# Mutating a nanobody against an Lrp/AsnC ligand binding domain

The target is an Lrp/AsnC ligand binding domain-containing protein from Nitrososphaerota.

Target sequence: MNKAFVLLNVKSGYEDSIKDALKKIRGVTISHAIYGKYDFMITMESSTQDELKIDIFALRKMTGVTSTLSMIVIE

Starting nanobody, numbered sequentially along the chain: QVQLVESGGGLVQAGGSLRLSCAASGSISDFFYVGWYRQAPGKQRELVAVILTTGDTLYADSVEGRSTISSDNAKNTVYLQLSSLKPEDTAVYYCNAYKGSSRYRGESYNYWGQGTQVTVSS

Predicted starting complex, target first:
């Protein structure tokens, strides 16, 4: 199983739309709204590296996302 | 259910070009993304290109600069233009469309076509 952790920042007013959009991405297993330098912490899992890559790309391109930090698990 | 039908494959000389088409039975604007994968005999299926509903595109390194993915929402069709073809590009090319999933129900709306053969001769 291919895993990643992704931190997201979102534009003010997009928090609810991002929560809804995250429910639709197949690889997102856990999402938390957080307080601090980032707005959300996301755990991702995919059966292939290609699916993980696409899902991270899709997160980055969601309307309202201003920045991301991706951490690929190398287990 | 949505059906995907690929076309445009064939035999082509190295250095040549092909345009692959993926026609969907439903609106492609309803999909989160549509993409192309390929699989050569004895190899794992690999990503070639994907286009998101936003219009953003992602390409595999092996085809970057030699391929263009695009969509025509009016025709419910996604195209993959391949140019400067090499024998290493020989594979069955599959269209893939992802409409989304529901974690609550464990459902995934991930559709595949049956593939179109591309053969590049040297």

All structures and binding effects described here come from computation, and none has been measured.

## Design 1: Y33Q and Y98E

The nanobody's Y33, in CDR1, hydrogen-bonds to target R26 and lies against R26 and I54. Y98, in CDR3, also rests on R26 and hydrogen-bonds to the target backbone at K24 and R26. With Y33Q and Y98E together, the design ranks far worse than the start. No reliable pose emerges. Stripping both rings from around the arginine is a plausible cause, though neither mutation can be blamed individually.

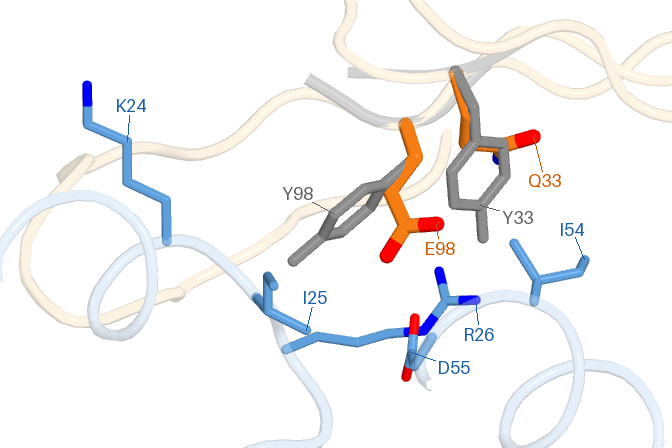
Y33Q and Y98E laid onto the earlier pose near target K24, R26 and I54, with old side chains gray, new ones orange and target residues blue. In every panel, a dashed line is a polar contact in that particular model; the text counts only contacts that most of the models share.

## Design 2: Y33H

Y33H alone puts a smaller ring in place of the tyrosine touching target R26 and I54. The ranking is essentially unchanged, and the start remains the running best. Histidine keeps I54 but loses R26, suggesting that this hydrogen bond is dispensable while a ring covers the isoleucine.

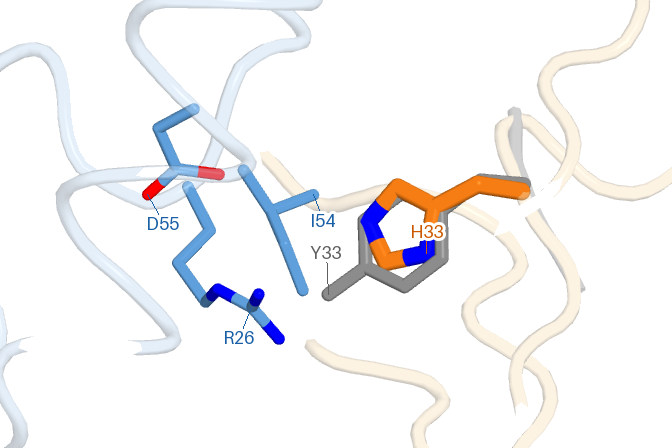
Y33H beside target R26, I54 and D55.

## Design 3: S101T

S101, in CDR3, sits against target R26, and S101T adds a methyl group to it. Predicted binding holds about level, and the mutation is not kept. Threonine makes no persistent contact with the target, so the serine's probably contributes little.

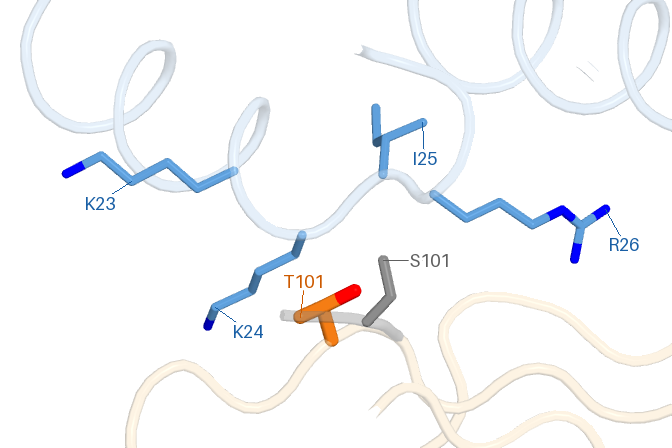
S101T with target residues K23 to R26.

## Design 4: Y33D

Y33D replaces the ring on target R26 and I54 with a short acid. This design ranks far worse. It has no trustworthy pose, even though aspartate could in principle pair with arginine. Since histidine is tolerated, the likely problem is losing the ring and placing a charge beside hydrophobic I54.

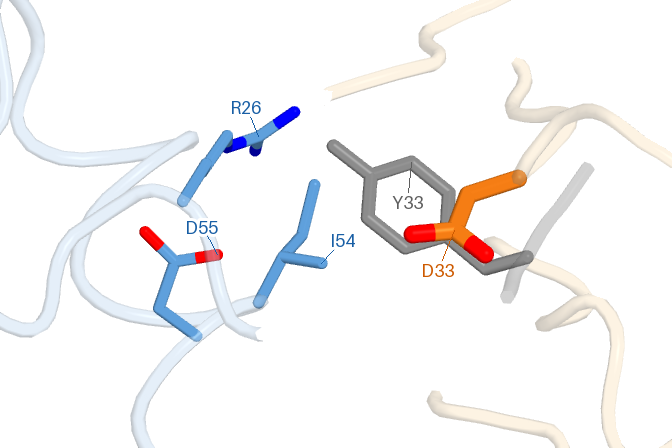
Y33D near target R26, I54 and D55.

## Design 5: D56V

In CDR2, D56 leans on target F57 and K61 and forms a salt bridge with the lysine. D56V is predicted to diminish binding. Valine touches both residues but cannot pair with the charge, and the nanobody's L52 slips off K61. A new backbone hydrogen bond between nanobody S102 and target K23 apparently does not compensate.

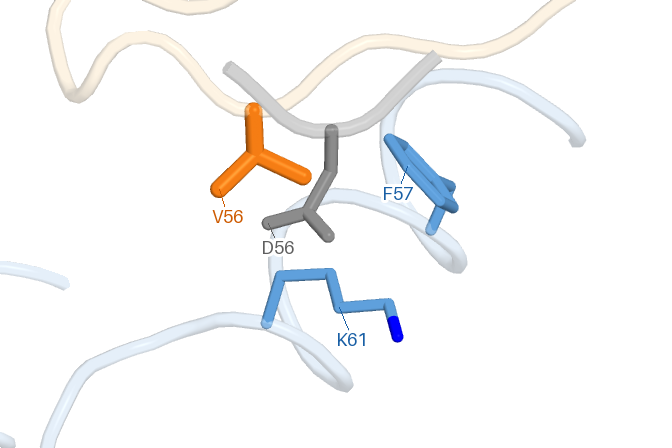
D56V against target F57 and K61.

## Design 6: D56M

D56M offers target F57 and K61 a long, flexible side chain in place of the aspartate. It ranks worse than the running best. Methionine reaches both, but again the salt bridge goes and nanobody L52 loses K61. A nonpolar replacement may disturb how CDR2 sits against the lysine.

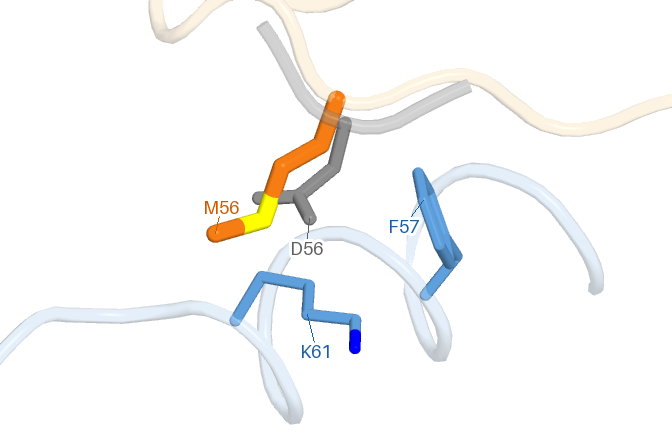
D56M with target F57 and K61.

## Design 7: L58F and Y104F

L58, in CDR2, nestles among K53, I54 and F57 on a target helix, while Y104, in CDR3, has no stable contact. Combining L58F with Y104F is predicted to diminish binding. F58 keeps K53 and F57 but loses I54, and F104 stays unengaged. A rigid ring may fit the helix less well than leucine, although the pair leaves that unproven.

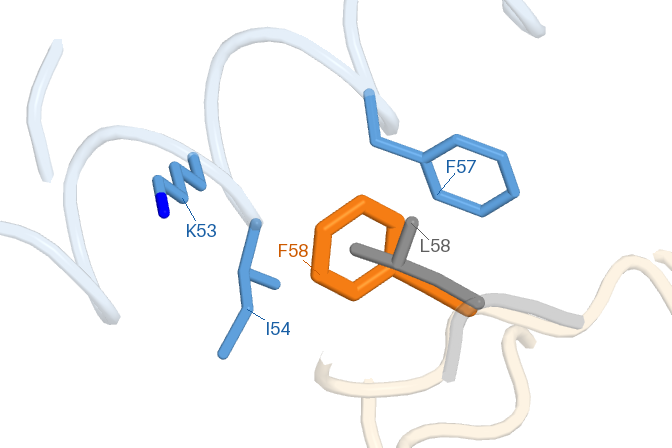
L58F among target K53, I54 and F57.

## Design 8: D56T

D56T swaps the aspartate on target F57 and K61 for a neutral, polar residue. It ranks about even with the start, which stays the running best. Threonine retains both contacts, and nanobody L52 stays on K61. The salt bridge therefore seems optional, and the contrast with similarly shaped valine suggests that a polar group helps here.

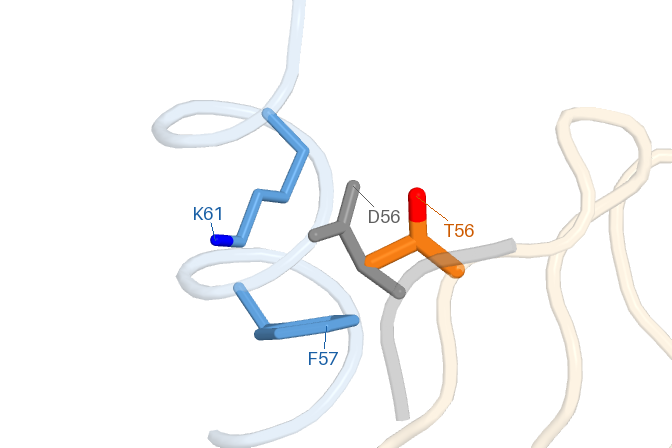
D56T next to target F57 and K61.

## Design 9: G100K and R103E

In CDR3, G100 only grazes target K24, and R103 hydrogen-bonds to the backbone of target V28. Together, G100K and R103E are predicted to boost binding, giving a new running best.

K100 hydrogen-bonds to the backbone of target K23, while E103 merely brushes that residue. Nanobody S102 now meets K24, and Y104 settles on L22 and K23, although D56 loses its salt bridge to K61. The loop appears to reseat along this target helix, an effect that cannot be assigned to either mutation alone.

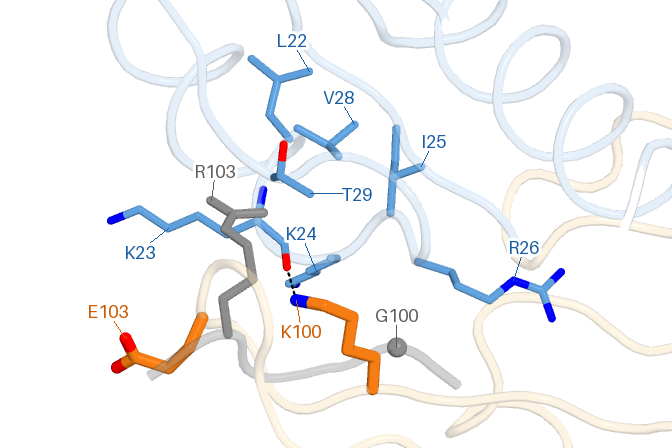
G100K and R103E near target L22, K23, K24, R26 and V28.

## Design 10: Y98F

In the running best, Y98 rests on target R26 without its original backbone hydrogen bonds. Y98F removes its hydroxyl. The design ranks better and becomes the running best. Phenylalanine keeps the arginine contact, and nanobody N110 gains a hydrogen bond to R26. Shedding a hydroxyl with no target partner may let the arginine sit more comfortably between the two.

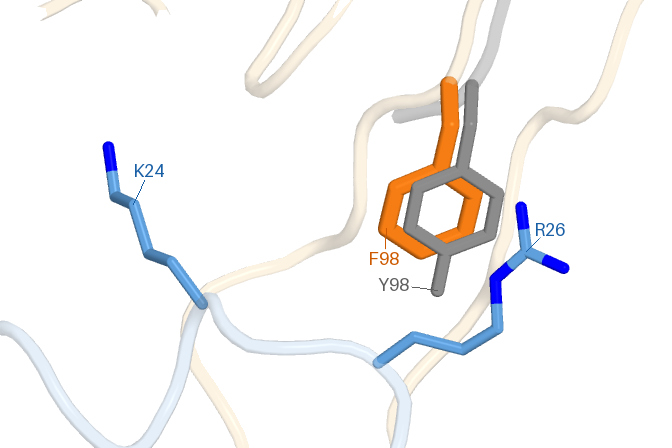
Y98F beside target K24 and R26.

## Design 11: L52K and T57M

These CDR2 mutations affect L52, which covers target F57 and A58, and T57, which hardly reaches F57. The design ranks far worse. No convincing pose is found, so there are no new contacts to interpret. Putting lysine on a hydrophobic patch near target K61 is the likelier culprit, but T57M may contribute.

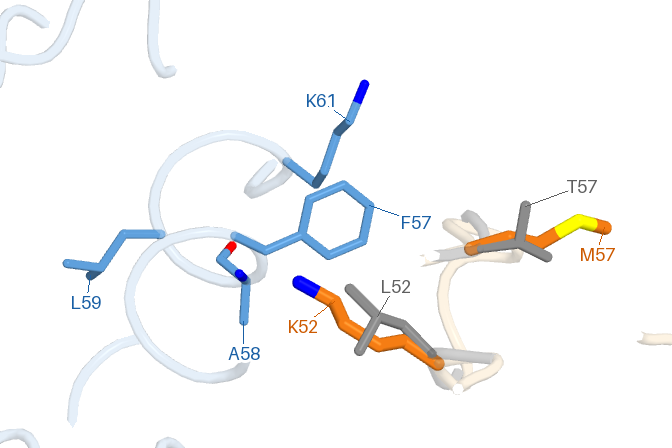
L52K and T57M laid onto the earlier pose near target F57, A58 and K61.

## Design 12: F98Y and Y104F

F98 lies on target R26. Y104 by now spans target L22, K23, V28 and T29 and hydrogen-bonds to S31. Restoring one hydroxyl with F98Y while removing another with Y104F is predicted to diminish binding.

Y98 still touches R26, but F104 has no lasting contact. Nanobody F32 also loses target K24, R105 its salt bridge to target E45, and N110 its bond to R26. The Y104 hydroxyl may anchor the loop, though undoing Y98F could itself account for the drop.

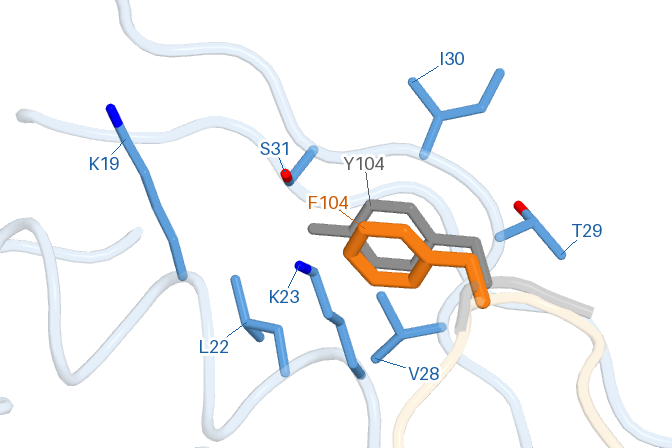
Y104F with target L22, K23, V28, T29 and S31.

## Design 13: F98Q

F98Q replaces the ring on target R26 with an amide. Against the running best, it ranks far worse. Glutamine touches R26 and even hydrogen-bonds to it, yet nanobody Y33 loses its bond to R26, K100 its bond to K23, and F32 its contact with K24. An aromatic face probably supports the arginine and the surrounding loops in a way the amide cannot.

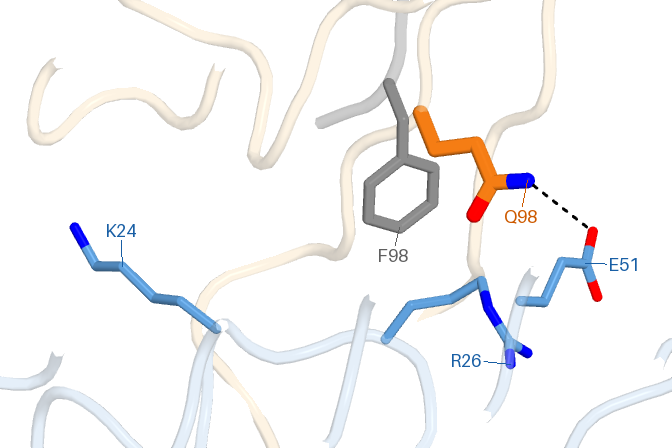
F98Q near target K24, R26 and E51.

## Design 14: K100D and Y104H

K100 hydrogen-bonds to the backbone of target K23 and lies along K24, while Y104 bridges the target's L22 helix and S31 strand. K100D with Y104H is predicted to diminish binding sharply.

D100 scarcely reaches K24, and H104 has no steady partner. Nanobody F32 and S102 lose K24 and R105 loses T29, although Y33 regains packing against R26. CDR3 seems to loosen when both side chains shrink, but their separate effects are unknown.

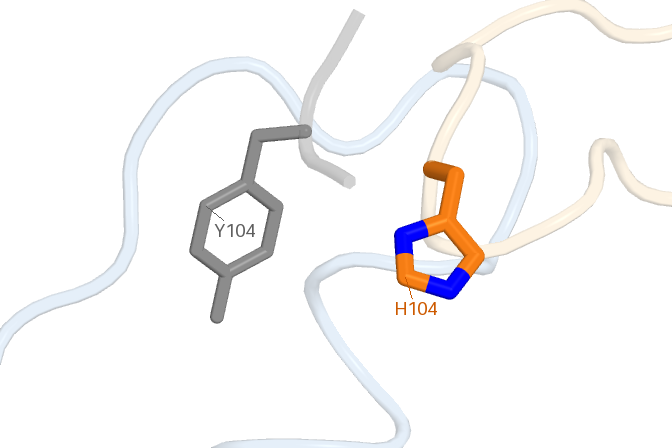
Y104H, with the old nanobody laid onto the new pose and no target residue close enough to draw.

## Design 15: N110F

N110, late in CDR3, hydrogen-bonds to target R26. With N110F, the design ranks worse. The ring lies against the arginine but cannot replace that bond, and nanobody Y33 loses its own bond to R26. This side of the arginine seems to favor a polar partner.

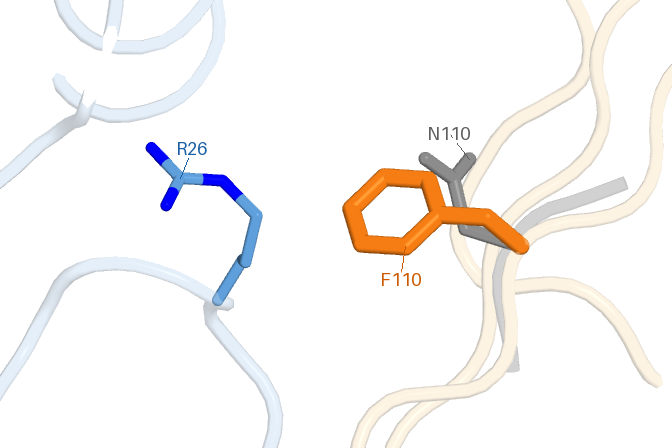
N110F against target R26.

## Design 16: N110D

N110D turns the amide bonded to target R26 into an acid of nearly the same shape. The mutation is predicted to boost binding and joins the running best. D110 forms a salt bridge with R26, probably adding charge attraction where the geometry already suits a hydrogen bond.

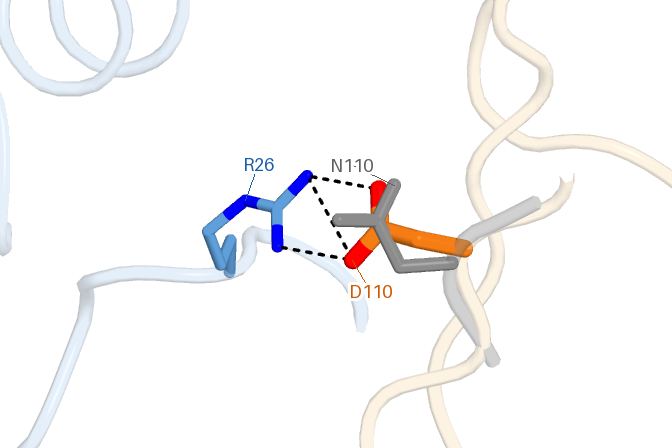
N110D beside target R26.

## Design 17: D56W and L58M

D56 touches target F57 and K61, now without a salt bridge, and L58 contacts K53, I54 and F57. D56W with L58M leaves the ranking about where it was, and neither is kept. Both new residues retain the same partners. Flexible methionine may mimic leucine, and bulk at 56 appears tolerable, though opposing effects could cancel.

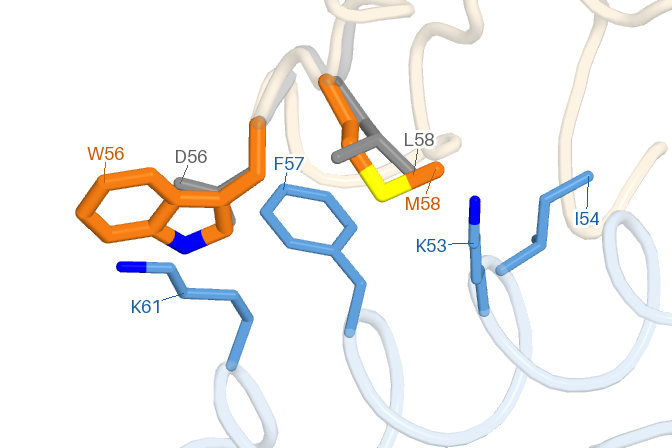
D56W and L58M with target K53, I54, F57 and K61.

## Design 18: D56L and R105H

D56 borders target F57 and K61, while R105, in CDR3, lies on target T29 and forms a salt bridge with E45. The design carrying D56L and R105H ranks worse. L56 keeps both contacts, and H105 keeps T29 but loses E45. Histidine is probably too short and too weakly charged for that bridge, but valine and methionine also fare poorly at 56, so either mutation could be responsible.

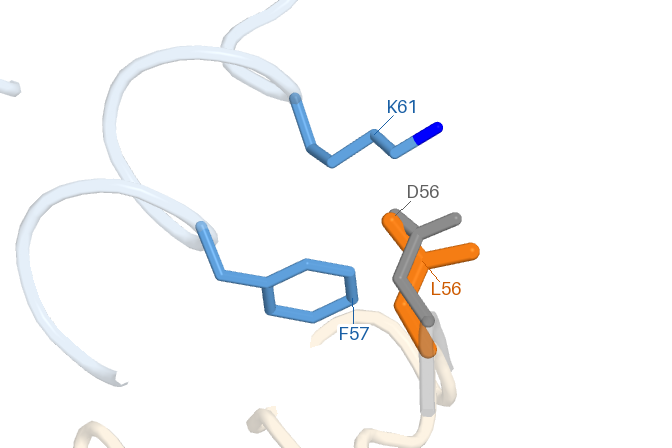
D56L next to target F57 and K61.

## What the target favors

The best design overall is design 16, which carries Y98F, G100K, R103E and N110D. It ranks far better than the start and has a confidently modelled interface.

Final sequence: QVQLVESGGGLVQAGGSLRLSCAASGSISDFFYVGWYRQAPGKQRELVAVILTTGDTLYADSVEGRSTISSDNAKNTVYLQLSSLKPEDTAVYYCNAFKKSSEYRGESYDYWGQGTQVTVSS

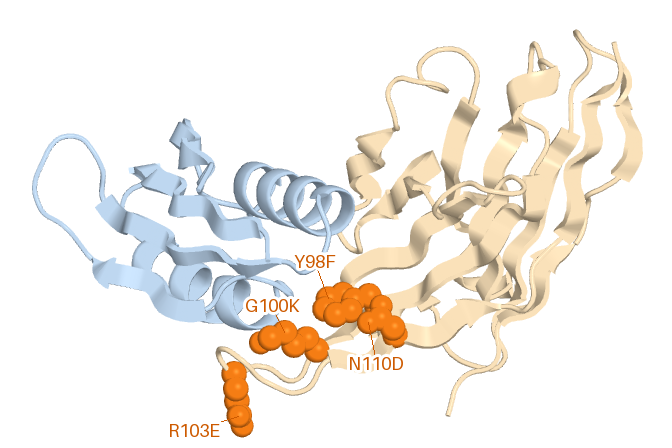
The final complex, with the target pale blue, the nanobody pale orange and side chains that differ from the start as orange spheres.

The predictions favor surrounding target R26 with a phenylalanine at nanobody position 98 and an aspartate at 110. Position 33 prefers a ring against target I54. Placement matters, since an acid helps at 110 but is badly tolerated at 33, and phenylalanine helps at 98 but hurts at 110.

On the target helix running from D50 to K61, the models favor keeping the nanobody's hydrophobic F32, L47, L52 and L58, although F32 and L47 are never varied. Position 56 accepts aspartate or threonine, and tryptophan alongside L58M, while every design with an aliphatic residue there ranks worse.

In CDR3, the favored arrangement has K100, introduced with E103, reaching the backbone of target K23, Y104 spanning L22 to S31, and R105 pairing with E45. The evidence for these comes from paired mutations and is less certain. The predictions argue against losing the ring at 33 or 98 and, more tentatively, against a charge at 52, a ring at 58, or shorter side chains at 100, 104 and 105.